Substitutions in an antibody Fv directed at a DUF6968 domain protein

The site on this DUF6968 domain-containing protein from Acetobacteraceae posed a problem of mixed chemistry. Its strands presented arginines and exposed backbone, while the adjoining helical surface set hydrophobic side chains among glutamates. An antibody had to accommodate both charges and cover the nonpolar patches without burying unpaired polar groups. All structures and binding outcomes described here came from computational prediction, and none was measured.

Target sequence: MDERADDVFATRTLEVDGVPCFHLRVFKPMPEDDGAYWRCRYVIEGPLTRHSGSQCGIDGMQALLHAIYILGVEAELSEENLTGRLSWDGQSKHFGFPPGDADPGRAEVIRLAQQSQSK

Starting Fv: VH: QVQLQQPGTDLVKPGASVKLSCKASGYNLLRFDMHWVKQRPGQGLEWIGNIHLYIGIVNQNEKFKNKATLTVDKSSSTAYMHLSSLTSEDSAVYYCAIGKTDLKYWGQGTTLTVSS VL: DIVMTQSQKFMSTSVGDRVSVTCKASQNVEDWVAWYQQKPGQSPKALIYSASTRQSGVPDRFTGSGSGTDFTLTISDVQSEDLTEYFCEQNLWDISTFGGGTKLEIK

Co-folded model of the target and the binder:
Amino acid sequence: MDERADDVFATRTLEVDGVPCFHLRVFKPMPEDDGAYWRCRYVIEGPLTRHSGSQCGIDGMQALLHAIYILGVEAELSEENLTGRLSWDGQSKHFGFPPGDADPGRAEVIRLAQQSQSK
Amino acid sequence: QVQLQQPGTDLVKPGASVKLSCKASGYNLLRFDMHWVKQRPGQGLEWIGNIHLYIGIVNQNEKFKNKATLTVDKSSSTAYMHLSSLTSEDSAVYYCAIGKTDLKYWGQGTTLTVSS
Amino acid sequence: DIVMTQSQKFMSTSVGDRVSVTCKASQNVEDWVAWYQQKPGQSPKALIYSASTRQSGVPDRFTGSGSGTDFTLTISDVQSEDLTEYFCEQNLWDISTFGGGTKLEIK
């Protein structure tokens, strides 16, 4: 089955030096292998970042949550953010993804990104 | 600049298992995925899978799901590929390559020979 | 799975010529295509990403083009070191596949 651009489920746009040119897209989760698991595809595209990927889950909700988690991680670790250029609605404290402190892996990602920016 | 270090050769017997390594060094490595690629003698390139160097999430070619297991030690930036139940069809050069969108930096490859 | 087909396994050319290596995807992959060069006994070297963007340090004579299902790597003013093997790769959705390769030979 083909995945088409018009199957986009949700988007977010972040600013790079104030310009809204860092785009995150997640696609509708789809069942695979007769519903044995689900896959959620995503794209991240910015001036210095370009990746198309997917995440799996036991159902559509889990696949979607995994994709949203990865998008948050990818934004935090992006070259745009590591050089201090990334913002969401004019602020750089967070990019609107689920909080990293509720997820130890995400909290560590945010900490590493902040260390790089202070350099 | 990223550099990838792989052992040059490994000789194993049919039915055994082997764990191939790829050590990455360089700037800002944890944002990348490590990819593994198989190339049989005189043949083309075959993608096995990737693993995120920090998170450890794996994407894998279905053909290899029962053959190859990908892991990472993020503290040493070393990726591993475990190959099980080896046969002569597994004799190949195995490359690691690092990147996000494309395979930008490549190791020199490990030549695996499966022979009795 | 998305199949990448390089229909010409061998192509003959001469130094100074212009040659085009083609690659066809079984499905629309937009511009999520890369090209690699592999010399005998060496690991592959990245040439082109995003179908048409040249990697840093790759000579201007290498040009990538195409989108959707049809992709082309064009080498203008072929040099002797270019007479080697080229692979296309799709990398859409974190599942990658390579074309079968095209070897450029002296005519």

Numbering runs sequentially along each chain and follows no antibody scheme. Antibody residues are marked heavy or light, and unmarked residues belong to the target. Each mutant was made from, and compared with, the best design so far, called the incumbent.

In the starting model, light W32, W93 and D94 lay against the target strand around S52, and light D31 formed a salt bridge with R50. Heavy I55 and I57 touched the helix at V73 and I70, respectively, while heavy K100 paired with E74 and heavy R31 with E79.

The mutant combining heavy N28I/H52Y with light D31N showed greatly reduced predicted binding. Heavy N28 in CDR-H1 had only grazed E79 and L82, and heavy H52 in CDR-H2 had only grazed E74. Light D31 in CDR-L1, however, had paired with R50 through a charge that asparagine lacks. That loss was a plausible cause, but the model could not place the mutant reliably, and no substitution was isolated.

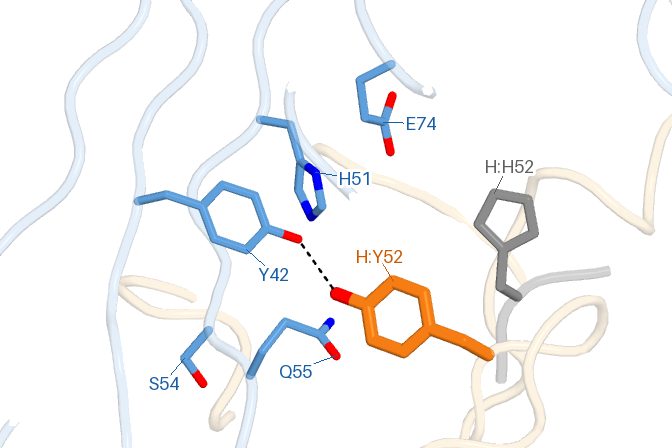
Heavy H52Y near target H51, S54, Q55 and E74, with the old side chain in gray, the new one in orange and target residues in blue. In every panel, a dashed line is a polar contact in that particular model; the description keeps to bonds found in a majority of the models.

Heavy Y54P/T101P with light D31N also reduced predicted binding sharply. Heavy Y54 in CDR-H2 had rested on E108 and V109, and heavy T101 in CDR-H3 had hydrogen bonded to the R50 backbone. No dependable pose emerged. The prolines could have distorted either loop, and the charge facing R50 was again absent.

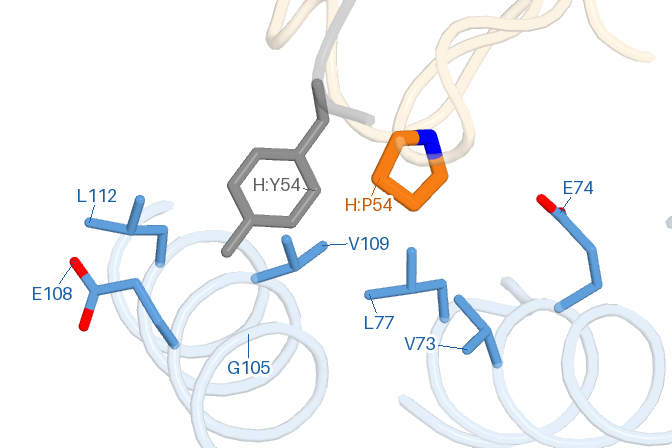
Heavy Y54P with target V73, L77, E108, V109 and L112.

With heavy R31K/I57Q and light N91S, predicted binding was essentially unchanged. Lysine preserved the CDR-H1 salt bridge to E79, and light position 91 in CDR-L3 stayed marginal to S52. Heavy Q57 kept contact with Q55 and exchanged packing on I70 for hydrogen bonds to the S54 and C56 backbone. Among other shifts, heavy N59 gained a hydrogen bond to R39 and heavy I55 left V73. Polar gains may have offset hydrophobic losses, and the starting design remained the incumbent.

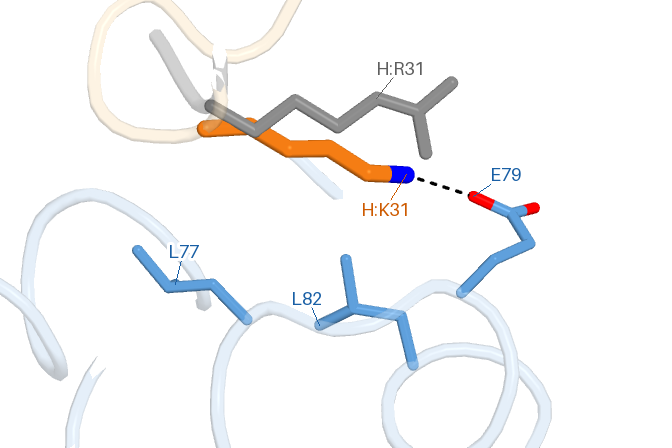
Heavy R31K beside target L77, E79 and L82.

Heavy I57L alone greatly improved predicted binding. In CDR-H2, leucine retained the contacts with Q55 and I70 and also reached H66. Heavy N59 now hydrogen bonded to R39 and the S54 backbone, and light W93 gained packing on G53, although heavy Y54 lost E108. Leucine branches farther from the backbone than isoleucine, a shape that may have seated the loop better between strand and helix. This mutant became the incumbent.

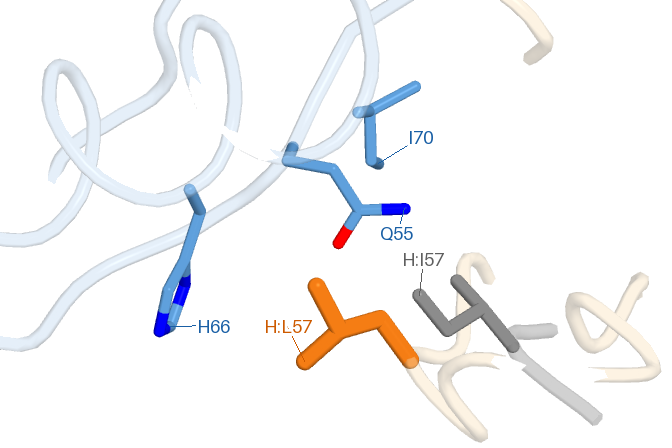
Heavy I57L with target Q55, H66 and I70.

Predicted binding stayed about level for heavy Y54F/L57W with light S50I. Without the hydroxyl, heavy F54 lacked the tyrosine's hydrogen bond to the R106 backbone, but it packed on G105 and V109. Heavy W57 kept the leucine's partners and added Y69. In CDR-L2, light I50 replaced a hydrogen bond to R50 with packing, while light D94 lost its packing on H51. The added hydrophobic surface brought no net benefit, and the substitutions were set aside.

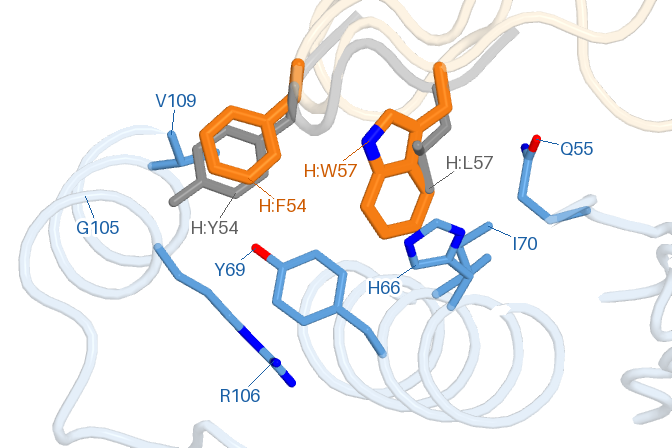
Heavy Y54F/L57W with target Q55, H66, Y69, I70, G105, R106 and V109.

Light N28D left predicted binding much as it was. This CDR-L1 asparagine had skirted D2 and R4, and the aspartate remained marginal to R4 without forming a salt bridge. Heavy N28 gained packing on L82, but the incumbent stood.

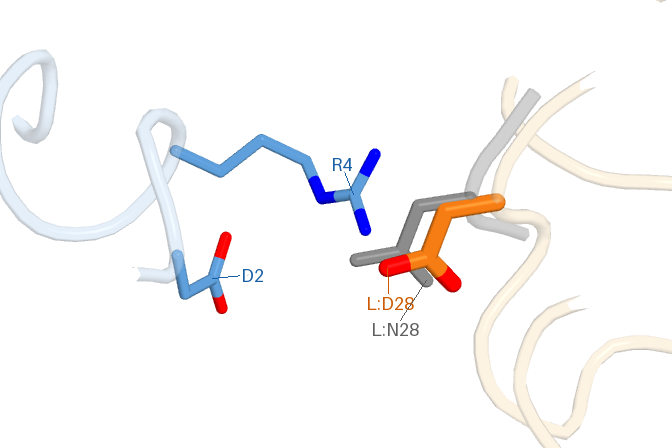
Light N28D near target D2 and R4.

A large reduction in predicted binding followed heavy N59R. The CDR-H2 asparagine had linked R39 and the S54 backbone through hydrogen bonds, whereas the mutant had no reliable pose. A longer, positively charged side chain beside R39 would be expected to cause both crowding and repulsion.

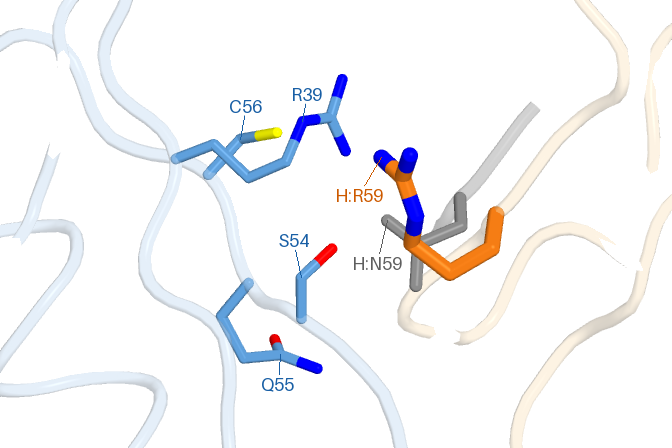
Heavy N59R with target R39, S54, Q55 and C56.

Heavy V58L made no appreciable difference to predicted binding and was not retained. Although it lay between heavy L57 and N59 in CDR-H2, this position hardly reached Q55 with either side chain, so the extra carbon apparently had little to act on.

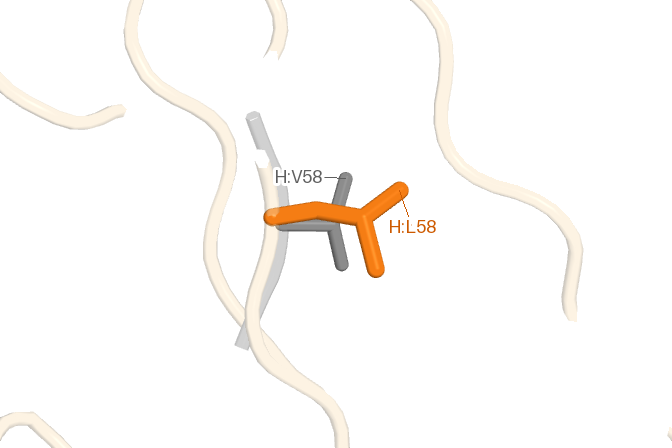
Heavy V58L, with no target residue close enough to be drawn.

Light D31H strongly reduced predicted binding. The aspartate had formed the CDR-L1 salt bridge to R50, and with the bulkier, largely neutral histidine the model settled on no trustworthy complex. This single substitution established the sensitivity of the position. Together with the earlier mutants containing light D31N, it suggested that R50 needed a carboxylate here.

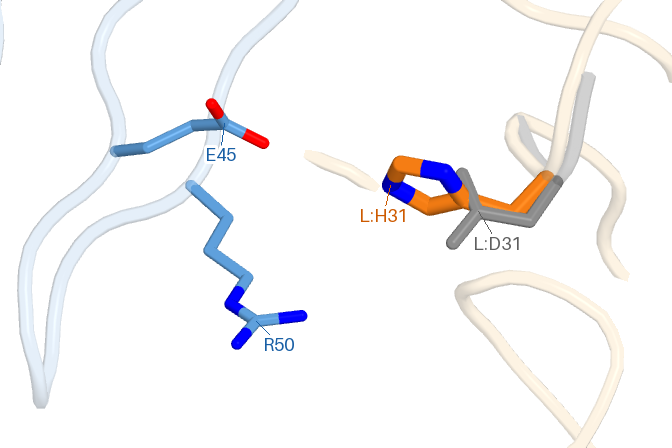
Light D31H near target E45 and R50.

Predicted binding improved with heavy Y54R. The tyrosine had engaged V109 and the R106 backbone, whereas arginine packed on V73 and formed a salt bridge with E76. An aliphatic stem ending in a positive charge plausibly suited a helix that offered hydrophobic and acidic groups side by side. The substitution was carried forward.

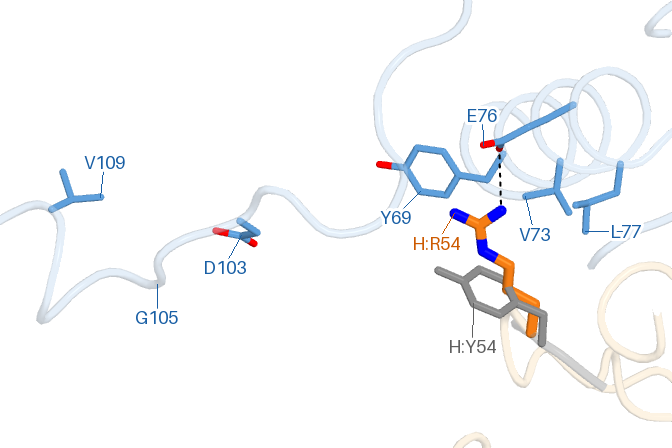
Heavy Y54R with target Y69, V73, E76, L77 and V109.

Heavy R54K/K100H with light I95L improved predicted binding further. Heavy K54 stayed on V73 without the bridge to E76, so that ion pair appeared dispensable in this combination. In CDR-H3, heavy H100 kept the lysine's packing on H51 and replaced its salt bridge to E74 with packing and a hydrogen bond. Light L95 in CDR-L3 rested on R39 as isoleucine had, and heavy N28 gained contact with L82. A closer fit of the imidazole might have helped, but no substitution could be credited separately. All three passed into the new incumbent.

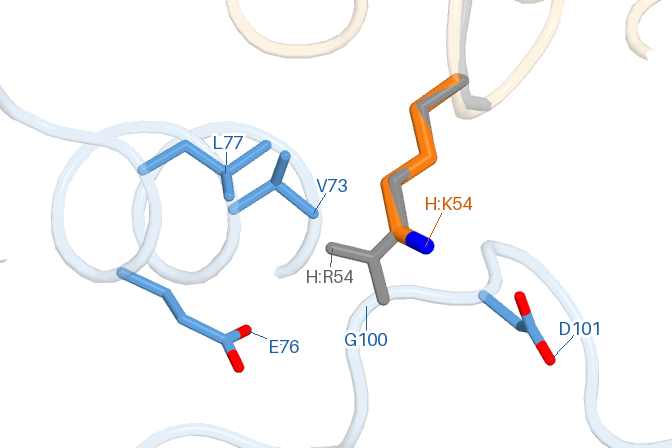
Heavy R54K with target V73, E76 and L77.

Heavy N59T greatly reduced predicted binding. Threonine kept the hydrogen bond to the S54 backbone but lost the one to R39. Elsewhere, heavy K54 left V73, and heavy T101 switched from packing on R50 to bonding with its backbone. Since both a longer and a shorter replacement had now fared badly, the reach and hydrogen-bonding geometry of the asparagine amide seemed to matter.

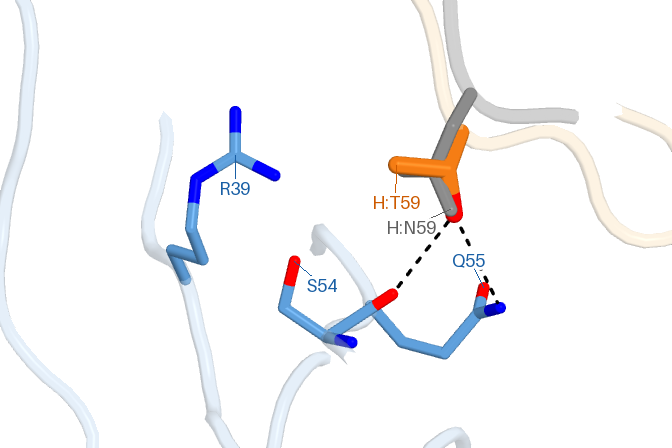
Heavy N59T with target R39, S54 and Q55.

For light N91I/L92R/L95G, all in CDR-L3, predicted binding was much reduced. Light I91 remained marginal to S52, while light position 92, previously marginal too, made backbone hydrogen bonds to S52 and G53. Light G95 gave up the packing on R39. Light D94 acquired packing and a salt bridge with R39 but also came close to the like-charged E32. Light W93 lost its backbone pairing with S52, and the salt bridges from heavy R31 to E79 and light E30 to R4 disappeared. The loop appeared to have rearranged, at a cost that its new bonds did not repay.

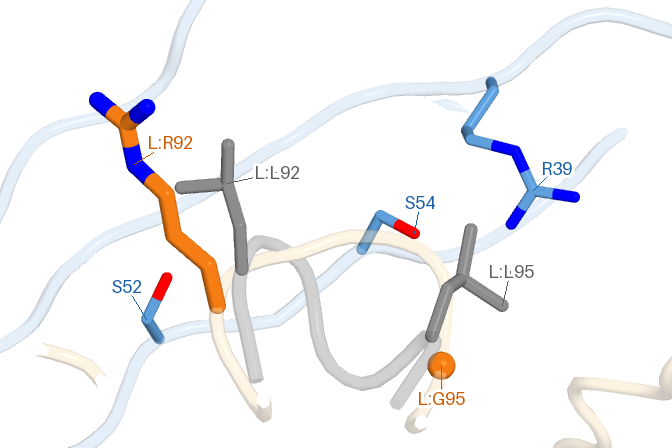
Light L92R/L95G with target R39, S52 and S54.

Combining heavy N59E/T101Q with light D31N reduced predicted binding severely. The substitutions altered the heavy-chain amide that bonded to R39 and S54, the threonine that packed on R50, and the light-chain carboxylate that paired with R50. No credible pose was obtained. Glutamate might have complemented R39, but its effect could not be separated from the other changes.

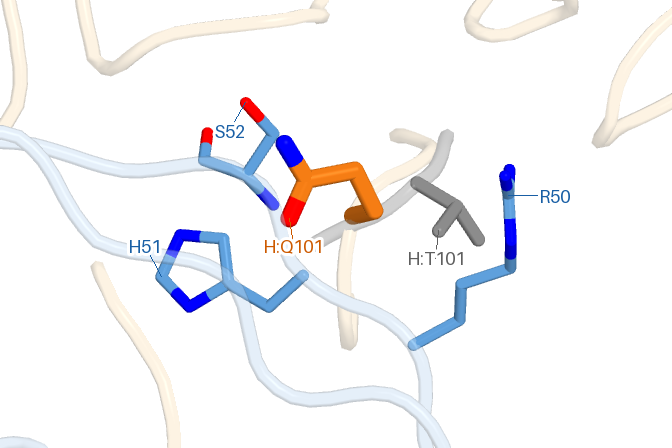
Heavy T101Q near target R50, H51 and S52, with the mutant laid onto the earlier design's pose.

Heavy L30G/T101D with light S50G left predicted binding roughly unchanged. Heavy position 30 in CDR-H1 only brushed V73 and L77, before and after. Heavy D101 kept the packing on R50 and added a salt bridge, light G50 lost the serine's hydrogen bond to that arginine, and light W32 gained contact with E45. The changes around R50 may have cancelled, and the incumbent was kept.

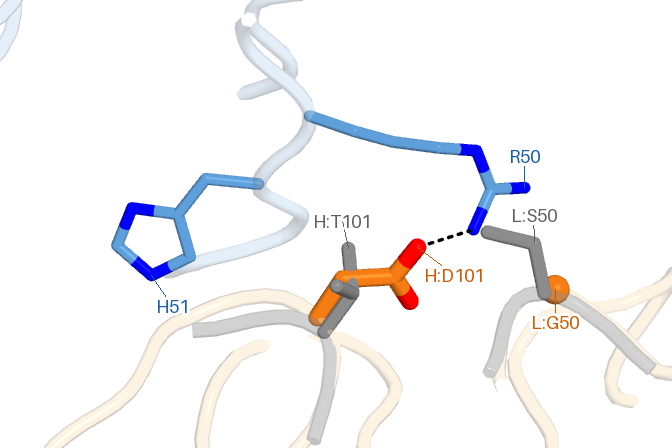
Heavy T101D and light S50G with target R50 and H51.

The best design overall carried heavy Y54K/I57L/K100H and light I95L. Its predicted binding was greatly improved over the start, and its interface was modelled with confidence.

Final Fv: VH: QVQLQQPGTDLVKPGASVKLSCKASGYNLLRFDMHWVKQRPGQGLEWIGNIHLKIGLVNQNEKFKNKATLTVDKSSSTAYMHLSSLTSEDSAVYYCAIGHTDLKYWGQGTTLTVSS VL: DIVMTQSQKFMSTSVGDRVSVTCKASQNVEDWVAWYQQKPGQSPKALIYSASTRQSGVPDRFTGSGSGTDFTLTISDVQSEDLTEYFCEQNLWDLSTFGGGTKLEIK

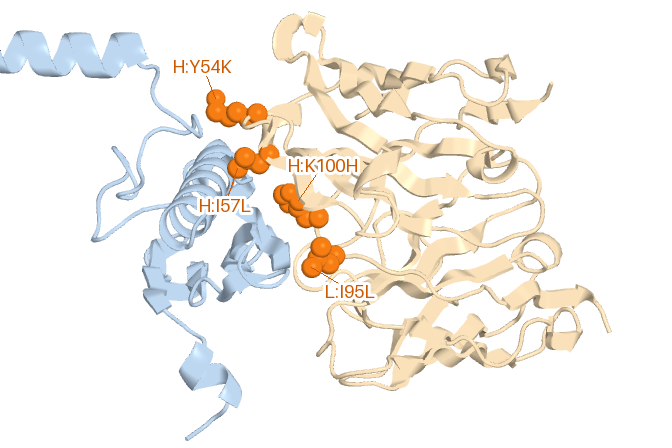
The whole final complex, with the target in pale blue, the Fv in pale orange and side chains that differ from the start as orange spheres.

On the target's strands, the predictions favored aspartate at light 31 facing R50 and asparagine at heavy 59 linking R39 to the S54 backbone. They also favored an undisturbed CDR-L3, with light W93 and D94 paired along the S52 strand and an aliphatic residue at light 95 against R39. Light W32 covered R50 through S52, and heavy I55 covered Y69, I70 and V73, although neither they nor light W93 and D94 were tested by substitution.

Toward the helices, the predictions favored leucine at heavy 57 against Q55 and H66, and a long basic side chain at heavy 54 lying on V73. The best design also had a hydrogen-bond donor at heavy 100 for E74 and a positive charge at heavy 31 for E79. The changes to avoid were removing the light 31 carboxylate, replacing heavy N59 and remodelling CDR-L3. Conservative substitutions at the fringe, at light 28 and heavy 58, offered no predicted gain.